The target was a bacterial HepT-like domain-containing protein, possibly just one domain of it: MNSKLLKLAQEIKLEISFLEISIERSLLGWQRYLESNDQLYLDSVALGLHNFYSGLERLFEKVAKVVDGSLPSGANWHQLLLEQISLENPERRPALISVESRKALEEYRGLRHVVRNVYAFQLEPEKLRLLVESAPSIFTQIKTECLAFASFLEH

The starting design was a 63-residue minibinder: RRNETKRERREREKRELRRGHASGIVAFVLEKARAGLRVTPRELRKLEEALVWLPRSAREEAQ

The predicted pose of the binder on its target:
């Protein structure tokens, strides 16, 4: 392990703390939506969930660059990155996330398109409910997986 | 006395990298297990392979 891998481990831990904030903000927005029925709060929910997934993707990109030395390309690169990170690289690293985590994250990856391509008043509360209510448990699992991977990098 | 050849230095550095990787695999599997995450059969095989590269001191100091 070298200084580059130690720096990556530190960056992973920092990103995890930002992801936690993004989820907390989404949950707060969802709570206020439920209390007020004011659909303007759905924007903060969607933004928080989007930031959660984008931050994870940024973290995965760093691991792919620093450890694997390669990133996927093409129109499907977002999906290919999740696949790459969920598989071990036999001579370089264990799988960063489980297959279960990858499958859960596919639902959040799809939200990226919804948030970018619809006006806020077109957001469907029921779809956001499923994502925001499951986010804490999915994050806890992925956080633990990423911290175990940080331990790999530090040794 | 301490006159290590270039070949000997490269081989020492290679062994150190392999031990570091092995130590990393052990830390990874141990952290997953402590956190209650499932350790897959493939991860267990990687752990077994890693134990071959670890310093003997952790397993043989009892002798």
């Amino acid at each position: 392990m070298n200084s580059k891998l130690l720096k990556l481990a530190q960056e992973i831990k920092l990103e995890i703390s930002f992801l936690e904030i993004s989820i907390e903000r989404s949950l707060l927005g969802w709570q206020r939506y439920l209390e007020s029925n004011d659909q303007l709060y759905l924007d903060s929910v969607a933004l928080g969930l989007h930031n959660f997934y984008s931050g994870l993707e940024r973290l995965f990109e760093k691991v792919a660059k620093v450890v694997d030395g390669s990133l996927p390309s093409g129109a499907n690169w977002h999906q290919l990155l999740l696949e790459q990170i969920s598989l071990e690289n036999p001579e370089r690293r264990p799988a960063l996330i489980s297959v279960e985590s990858r499958k859960a994250l596919e639902e959040y990856r799809g939200l990226r398109h919804v948030v970018r391509n619809v006006y806020a008043f077109q957001l469907e509360p029921e779809k956001l409910r499923l994502l925001v209510e499951s986010a804490p448990s999915i994050f806890t699992q992925i956080k633990t997986e990423c911290l175990a991977f940080a331990s790999f990098l530090e040794h | 006395r301490r006159n290590e050849t270039k070949r000997e230095r490269r081989e020492r550095e290679k062994r150190e990298l392999r031990r570091g990787h092995a130590s990393g695999i052990v830390a990874f599997v141990l952290e997953k297990a402590r956190a209650g995450l499932r350790v897959t059969p493939r991860e267990l095989r990687k752990l077994e392979e890693a134990l071959v590269w670890l310093p003997r001191s952790a397993r043989e100091e009892a002798q």

The site combined a helical stretch of the target, from Gln141 to Phe152, with the terminal His155 and loop residues between Glu88 and Ala95. Nothing was tested at the bench, so all structures and effects on binding here are computed.

In the starting design, the binder's first helix supplied most of the contacts. His21 lay against target Arg92 and Phe152, Ile25 against Phe152, Ala27 against Ser151 and His155, and Glu31 against Ala148, while Phe28 sat among Pro94, Ala148, Phe149 and Phe152. Binder Leu37, in a loop, covered target Thr144 and Glu145. From the second helix, Arg42 formed a salt bridge with target Glu88, and Lys46 hydrogen-bonded to the backbone of Pro90. Each variant was compared with the baseline, meaning the best design up to that point.

## Variant 1: binder positions 24, 25 and 31

When Gly24 to Met, Ile25 to Phe and Glu31 to Arg were introduced, predicted binding weakened sharply. No reliable bound structure emerged, so there were no new contacts to read. Gly24 had grazed target Phe152 and His155, with Ile25 also against Phe152 and Glu31 against Ala148. Enlarging all three may have crowded the helix off the target. The starting design remained the baseline.

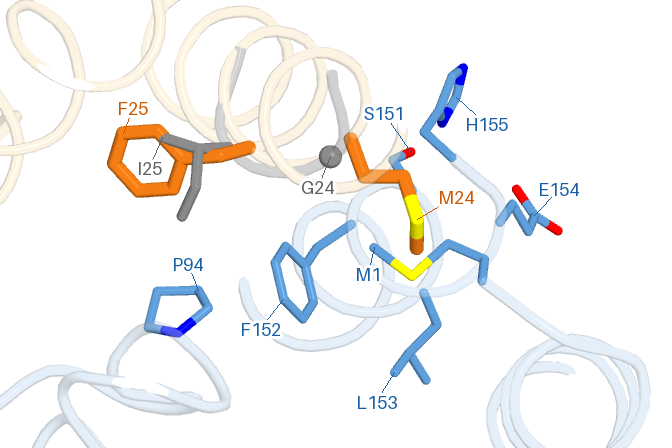
Gly24 to Met and Ile25 to Phe, laid onto the earlier pose near target Pro94, Phe152 and His155, with old side chains gray, new ones orange and target residues blue. Only one of the repeated predictions is pictured each time, with dashes for its possible hydrogen bonds; some don't hold up in repeat predictions, and the text doesn't count them.

## Variant 2: binder positions 20, 21 and 23

The way I read the prediction, Gly20 to Ser, His21 to Phe and Ser23 to Ala were a gain for binding. Gly20 and Ser23 had only brushed target His155, whereas Ser20 hydrogen-bonded to its backbone and Ala23 rested against it. Phe21 kept the histidine's contacts with target Arg92 and Phe152 and added Glu91. A nonpolar ring plausibly suited the neighboring aromatic and the hydrocarbon portions of those charged side chains, though the credit could not be divided. All three changes entered the baseline.

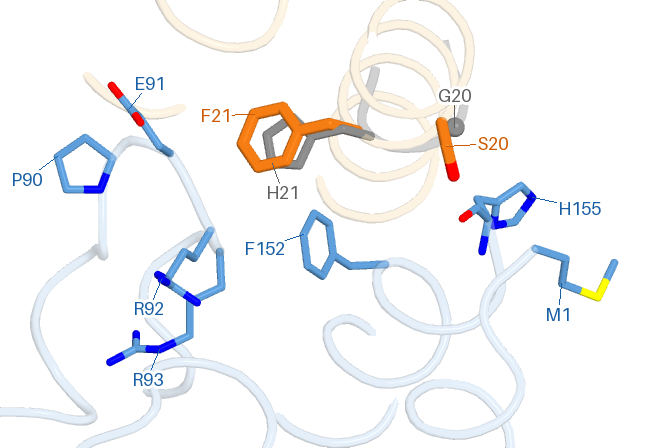
His21 to Phe and Gly20 to Ser, with target Glu91, Arg92, Phe152 and His155.

## Variant 3: binder position 31

With Glu31 to Ala in the binder, predicted affinity rose. Both residues lay against target Ala148, so the contacts alone did not explain it. My inference is that a methyl group covered this small nonpolar spot without bringing a charge along, and alanine also favors a helix. Ala31 was carried forward.

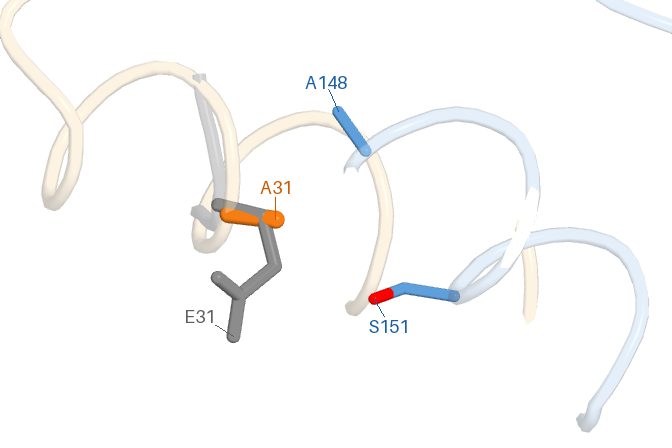
Glu31 to Ala beside target Ala148 and Ser151.

## Variant 4: binder positions 5, 35 and 45

For Thr5 to Ser, Ala35 to Ser and Arg45 to Glu, computed binding was about the same. Positions 5 and 45 had no lasting contact with the target before or after, which may be why even a charge reversal passed unnoticed. Ser35 skimmed target Thr144, as the alanine had. None of the changes was kept.

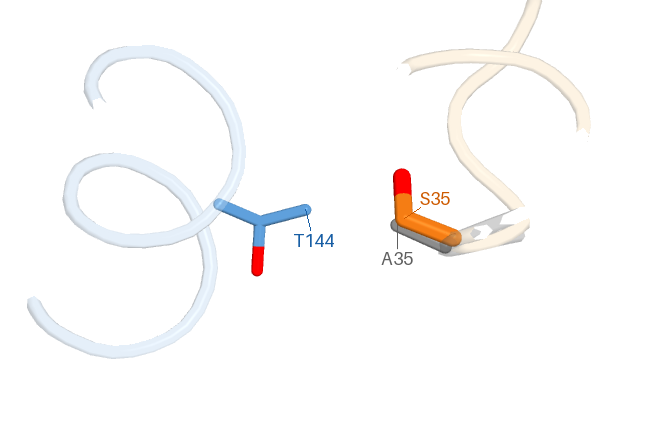
Ala35 to Ser near target Thr144.

## Variant 5: binder positions 24, 25 and 37

In silico, Gly24 to Thr, Ile25 to His and Leu37 to Phe lowered affinity greatly. The variant could not be placed on the target with confidence. In the baseline, Ile25 touched target Pro94 and Phe152, nonpolar partners that probably suited a polar histidine less well. Threonine added a branched side chain next to Phe152, and phenylalanine added bulk where Leu37 had met Thr144 and Glu145. Any of these could have contributed, and the baseline stood.

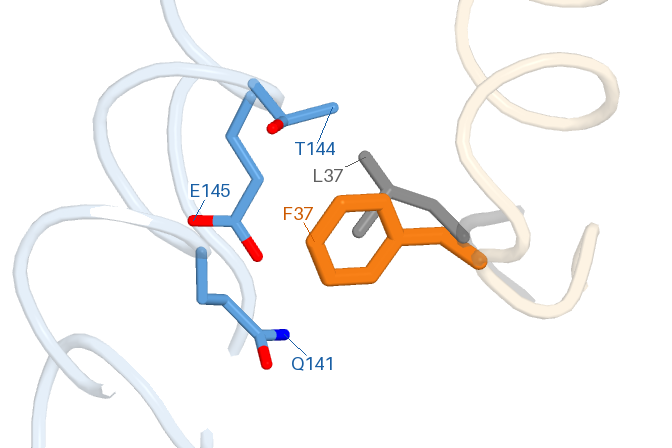
Leu37 to Phe, laid onto the earlier pose by target Gln141, Thr144 and Glu145.

## Variant 6: binder positions 21, 28 and 57

The verdict on Phe21 to Glu, Phe28 to Tyr and Ser57 to Ala was a much poorer predicted binder. It had no trustworthy pose. Glutamate replaced a ring that had lain against target Phe152 and Arg92, and put a negative charge near Glu91. Tyrosine brought a hydroxyl to the nonpolar cluster of Pro94, Ala148, Phe149 and Phe152. Both seemed likelier causes than the change at Ser57, which had been away from the interface. All three were dropped.

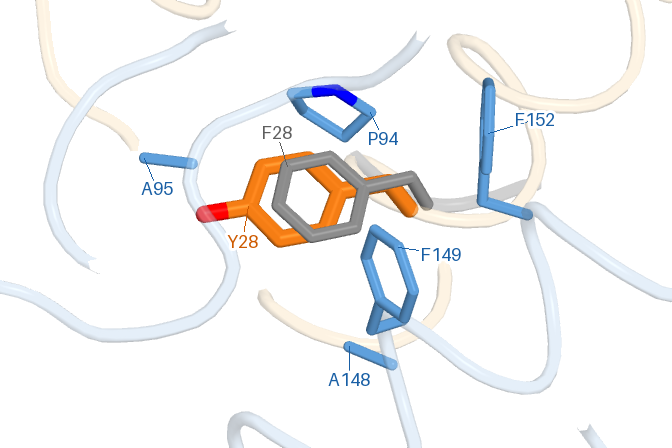
Phe28 to Tyr, laid onto the earlier pose among target Pro94, Ala148, Phe149 and Phe152.

## Variant 7: binder positions 20, 28 and 35

When Ser20 to Asn, Phe28 to Trp and Ala35 to Arg went into the baseline, predicted binding fell steeply. Again the bound arrangement was too uncertain to interpret. Tryptophan may have been too large for the space Phe28 filled. However, the variant also replaced the serine bonded to target His155 and put a long, charged residue near Thr144, so the ring could not be singled out. The baseline stayed.

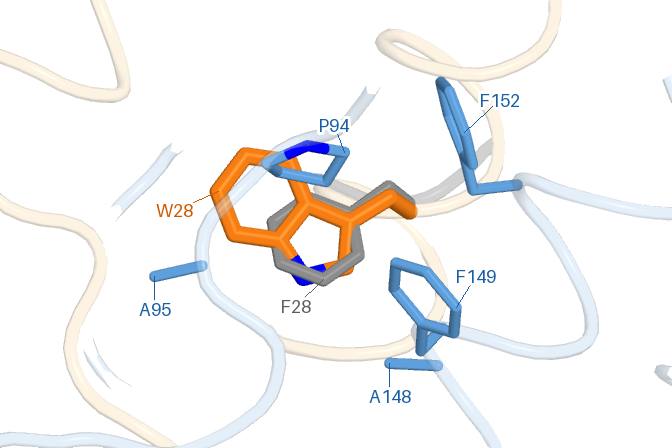
Phe28 to Trp, laid onto the earlier pose among target Pro94, Ala148, Phe149 and Phe152.

## Variant 8: binder positions 33, 44 and 47

As I see it, Ala33 to Arg, Leu44 to Gln and Leu47 to Phe amounted to a predicted gain. None of these positions held a steady contact with the target, before or after, so the contacts offered no explanation. An effect on how the binder's first two helices sat together is possible, but only a guess. The three were carried forward together.

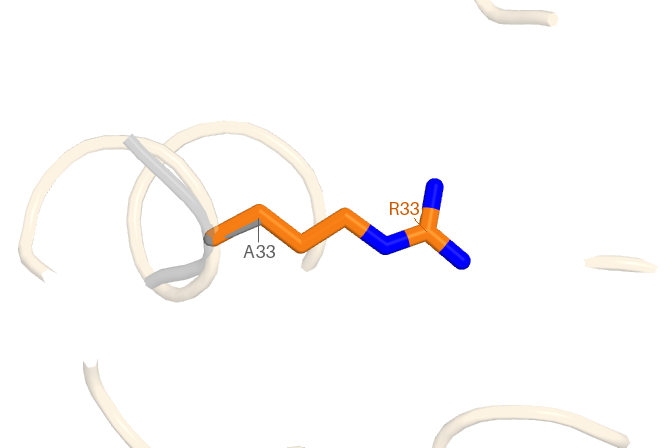
Ala33 to Arg, with no target residue close enough to be drawn.

## Variant 9: binder position 35

With Ala35 to Ser put in alone, predicted affinity held. Either side chain only just reached target Thr144, and the hydroxyl found no hydrogen bond there. As in variant 4, this edge position seemed indifferent to the choice between two small residues. Ala35 stayed.

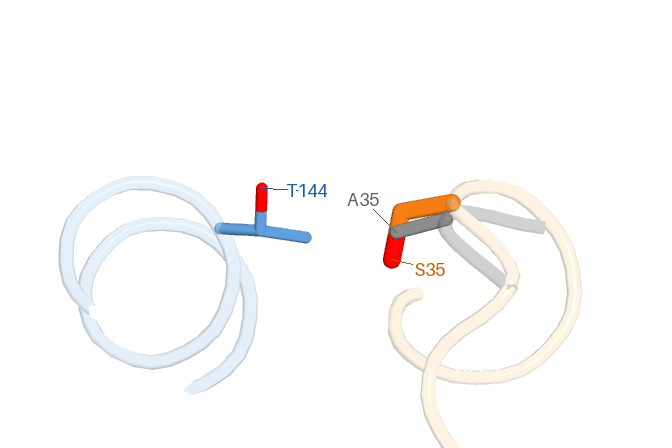
Ala35 to Ser beside target Thr144.

## Variant 10: binder position 23

Computed binding for Ala23 to Val was essentially unaltered. Valine pressed against target His155, which the alanine touched only lightly in this baseline, but the hydrogen bond from binder Ser20 to the His155 backbone disappeared. The extra packing and the lost bond may have cancelled out. Ala23 was retained.

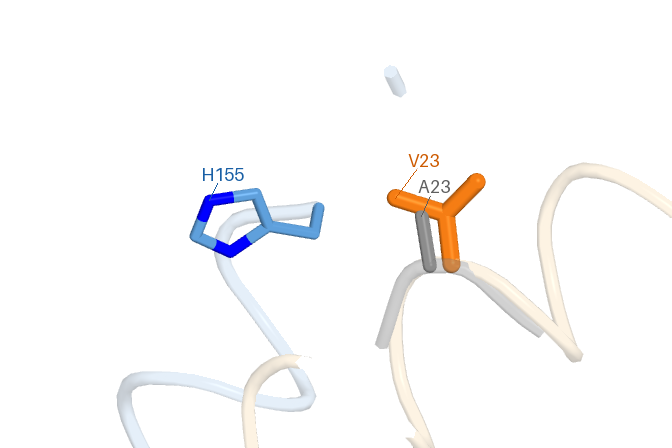
Ala23 to Val next to target His155.

## Variant 11: binder position 21

In silico, Phe21 to Trp lowered affinity. Phenylalanine had touched target Glu91, Arg92 and Phe152, while tryptophan kept only Phe152. The larger ring apparently could not lie against the loop and the helix at once, so more bulk gave less contact. Phe21 remained in the baseline.

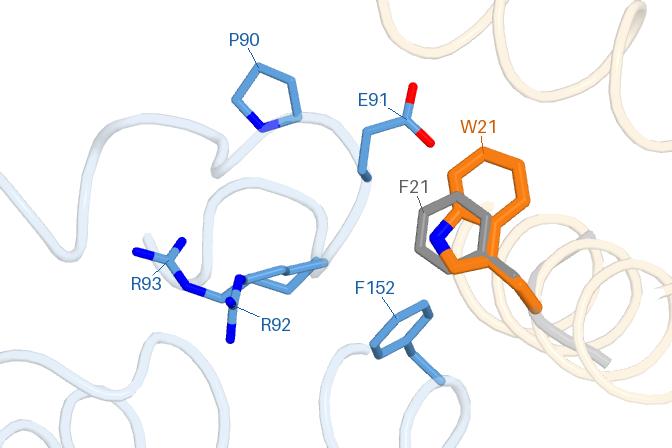
Phe21 to Trp, with target Glu91, Arg92 and Phe152.

## Variant 12: binder positions 1, 3 and 61

Arg1 to His, Asn3 to Gly and Glu61 to Ala gave an equivalent binder by prediction. These residues lay near the two ends of the binder, and neither the old nor the new ones engaged the target steadily, which fitted the flat result. The changes were not adopted.

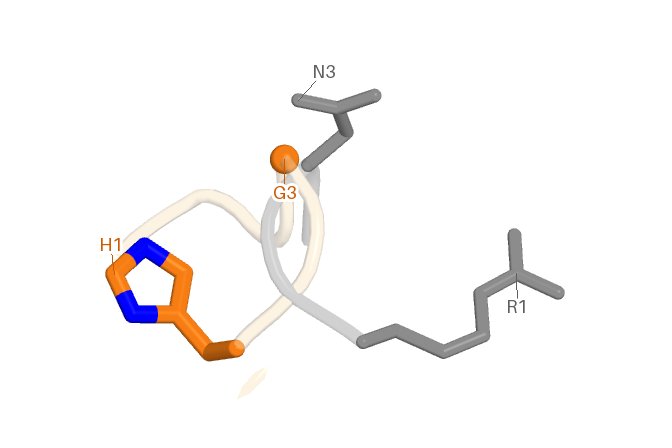
Arg1 to His and Asn3 to Gly, with the old binder laid onto the new pose and no target residue near enough to draw.

## Variant 13: binder positions 31, 46 and 48

When Ala31 to Glu, Lys46 to Arg and Glu48 to Arg were introduced, modelled binding was left much as it was. Lys46 by now only grazed target Glu88 and Pro90, whereas Arg46 made a salt bridge with Glu88. Glu31 lay against Ala148 as the alanine had, and position 48 stayed out of contact. Since this reversed the helpful change of variant 3, the new bridge may have offset a cost at 31, though neither was isolated here. The baseline was unchanged.

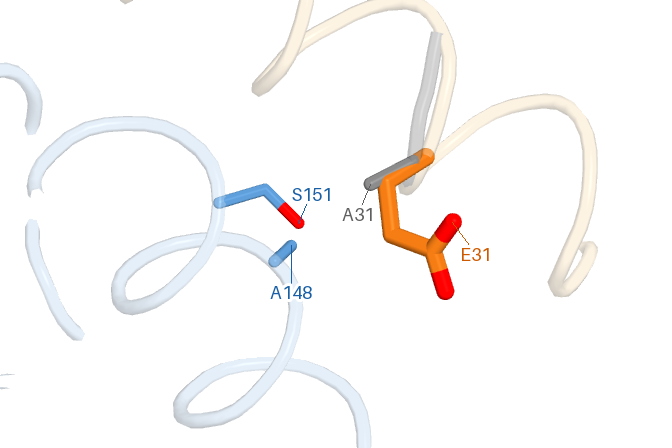
Ala31 to Glu beside target Ala148 and Ser151.

## Variant 14: binder positions 24, 25 and 37

To my eye, Gly24 to His, Ile25 to Tyr and Leu37 to Val were a heavy loss for predicted binding. His24 did lie against target Phe152 and His155 and hydrogen-bond to the Phe152 backbone, and binder Lys46 gained a salt bridge with Glu88. But Tyr25 kept only Pro94, losing Phe152, and the shorter Val37 kept only Thr144, losing Glu145. Binder Ser20 also lost its bond to His155, and Ala27 its contact with Ser151. I suspect the bulkier residues shifted the helix, costing more than the new contacts repaid. Nothing was kept.

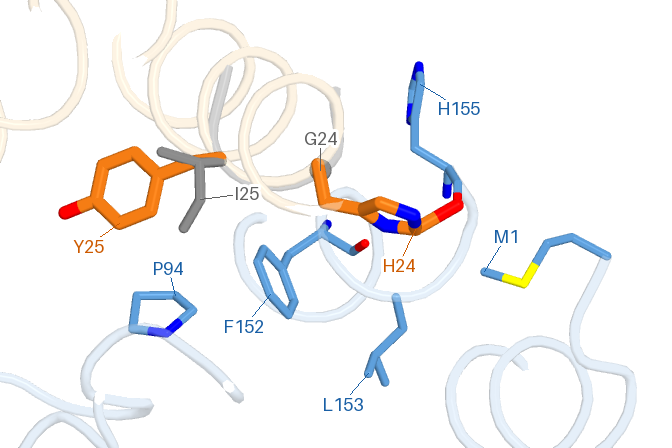
Gly24 to His and Ile25 to Tyr, with target Pro94, Phe152 and His155.

## Variant 15: binder positions 24, 25 and 42

With Gly24 to Ala, Ile25 to Ala and Arg42 to Tyr in the binder, predicted affinity dropped a long way. No dependable pose was found. Alanine at 25 removed most of the side chain that had met target Pro94 and Phe152, and tyrosine could not reproduce the salt bridge from Arg42 to Glu88. With those losses alongside it, the effect of a methyl at 24 was unreadable. The baseline held.

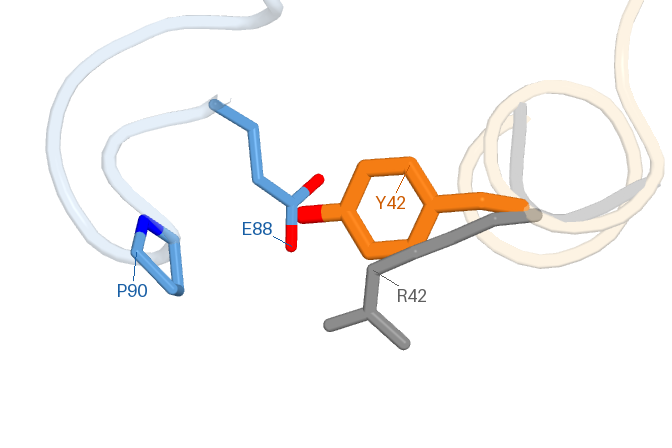
Arg42 to Tyr, laid onto the earlier pose near target Glu88 and Pro90.

## Variant 16: binder positions 8, 19 and 38

Computed for Glu8 to Gln, Arg19 to Val and Arg38 to His, binding showed no real difference. None of these positions made a persistent target contact in either form, so their charges appeared dispensable for this interface. The changes were left out.

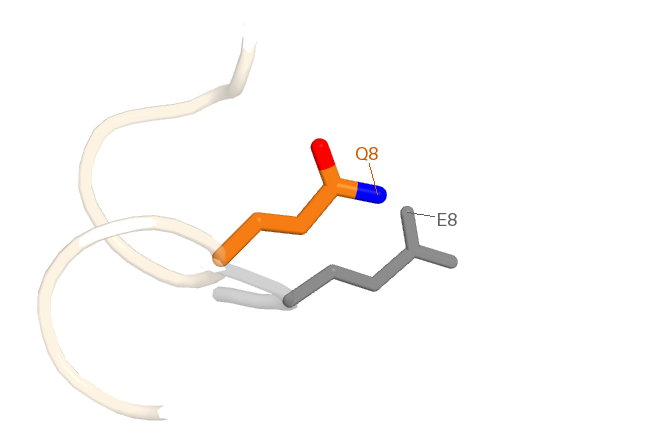
Glu8 to Gln, with no target residue within drawing range.

## The final design

The best design overall was variant 8: RRNETKRERREREKRELRRSFAAGIVAFVLAKRRAGLRVTPREQRKFEEALVWLPRSAREEAQ

It carried Ser20, Phe21, Ala23, Ala31, Arg33, Gln44 and Phe47 in place of the starting residues. Its predicted binding was far better than the starting design's, and its interface was modelled with confidence.

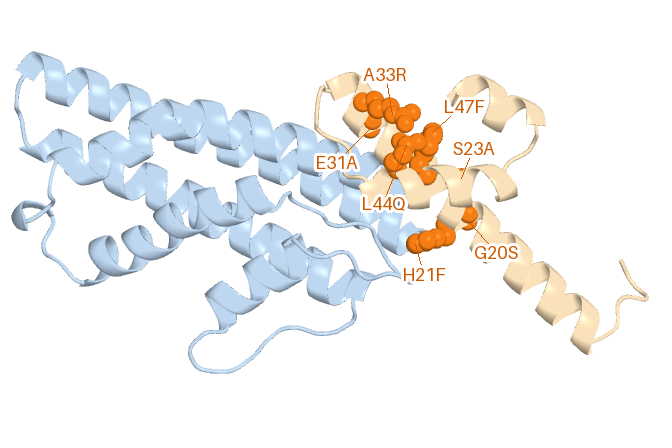
The whole final complex, with the target pale blue, the binder pale orange and the side chains that differ from the start as orange spheres.

## What the predictions favor for this target

The predictions favored a close-fitting nonpolar helix face around target Phe152. On the binder, that meant Phe21 reaching across to Glu91 and Arg92, Ile25 against Pro94, and Phe28 among Pro94, Ala148, Phe149 and Phe152. Small residues completed the face, with Gly24 near Phe152, Ala27 against Ser151 and His155, and Ala31 against Ala148. Around it, the best design had Ser20 hydrogen-bonded to the target's His155 backbone, Leu37 over Thr144 and Glu145, and the positive Arg42 paired with Glu88.

The clearest things to avoid were tryptophan at binder position 21 and, unless perhaps offset elsewhere, glutamate at 31. Every variant that replaced Gly24 and Ile25, enlarged Phe28, or replaced Leu37 or Arg42 was predicted to bind far worse, though always with other changes present, so I would keep those residues without calling any one indispensable. Changes away from the interface were mostly neutral, apart from the unexplained predicted gain from Arg33, Gln44 and Phe47 together.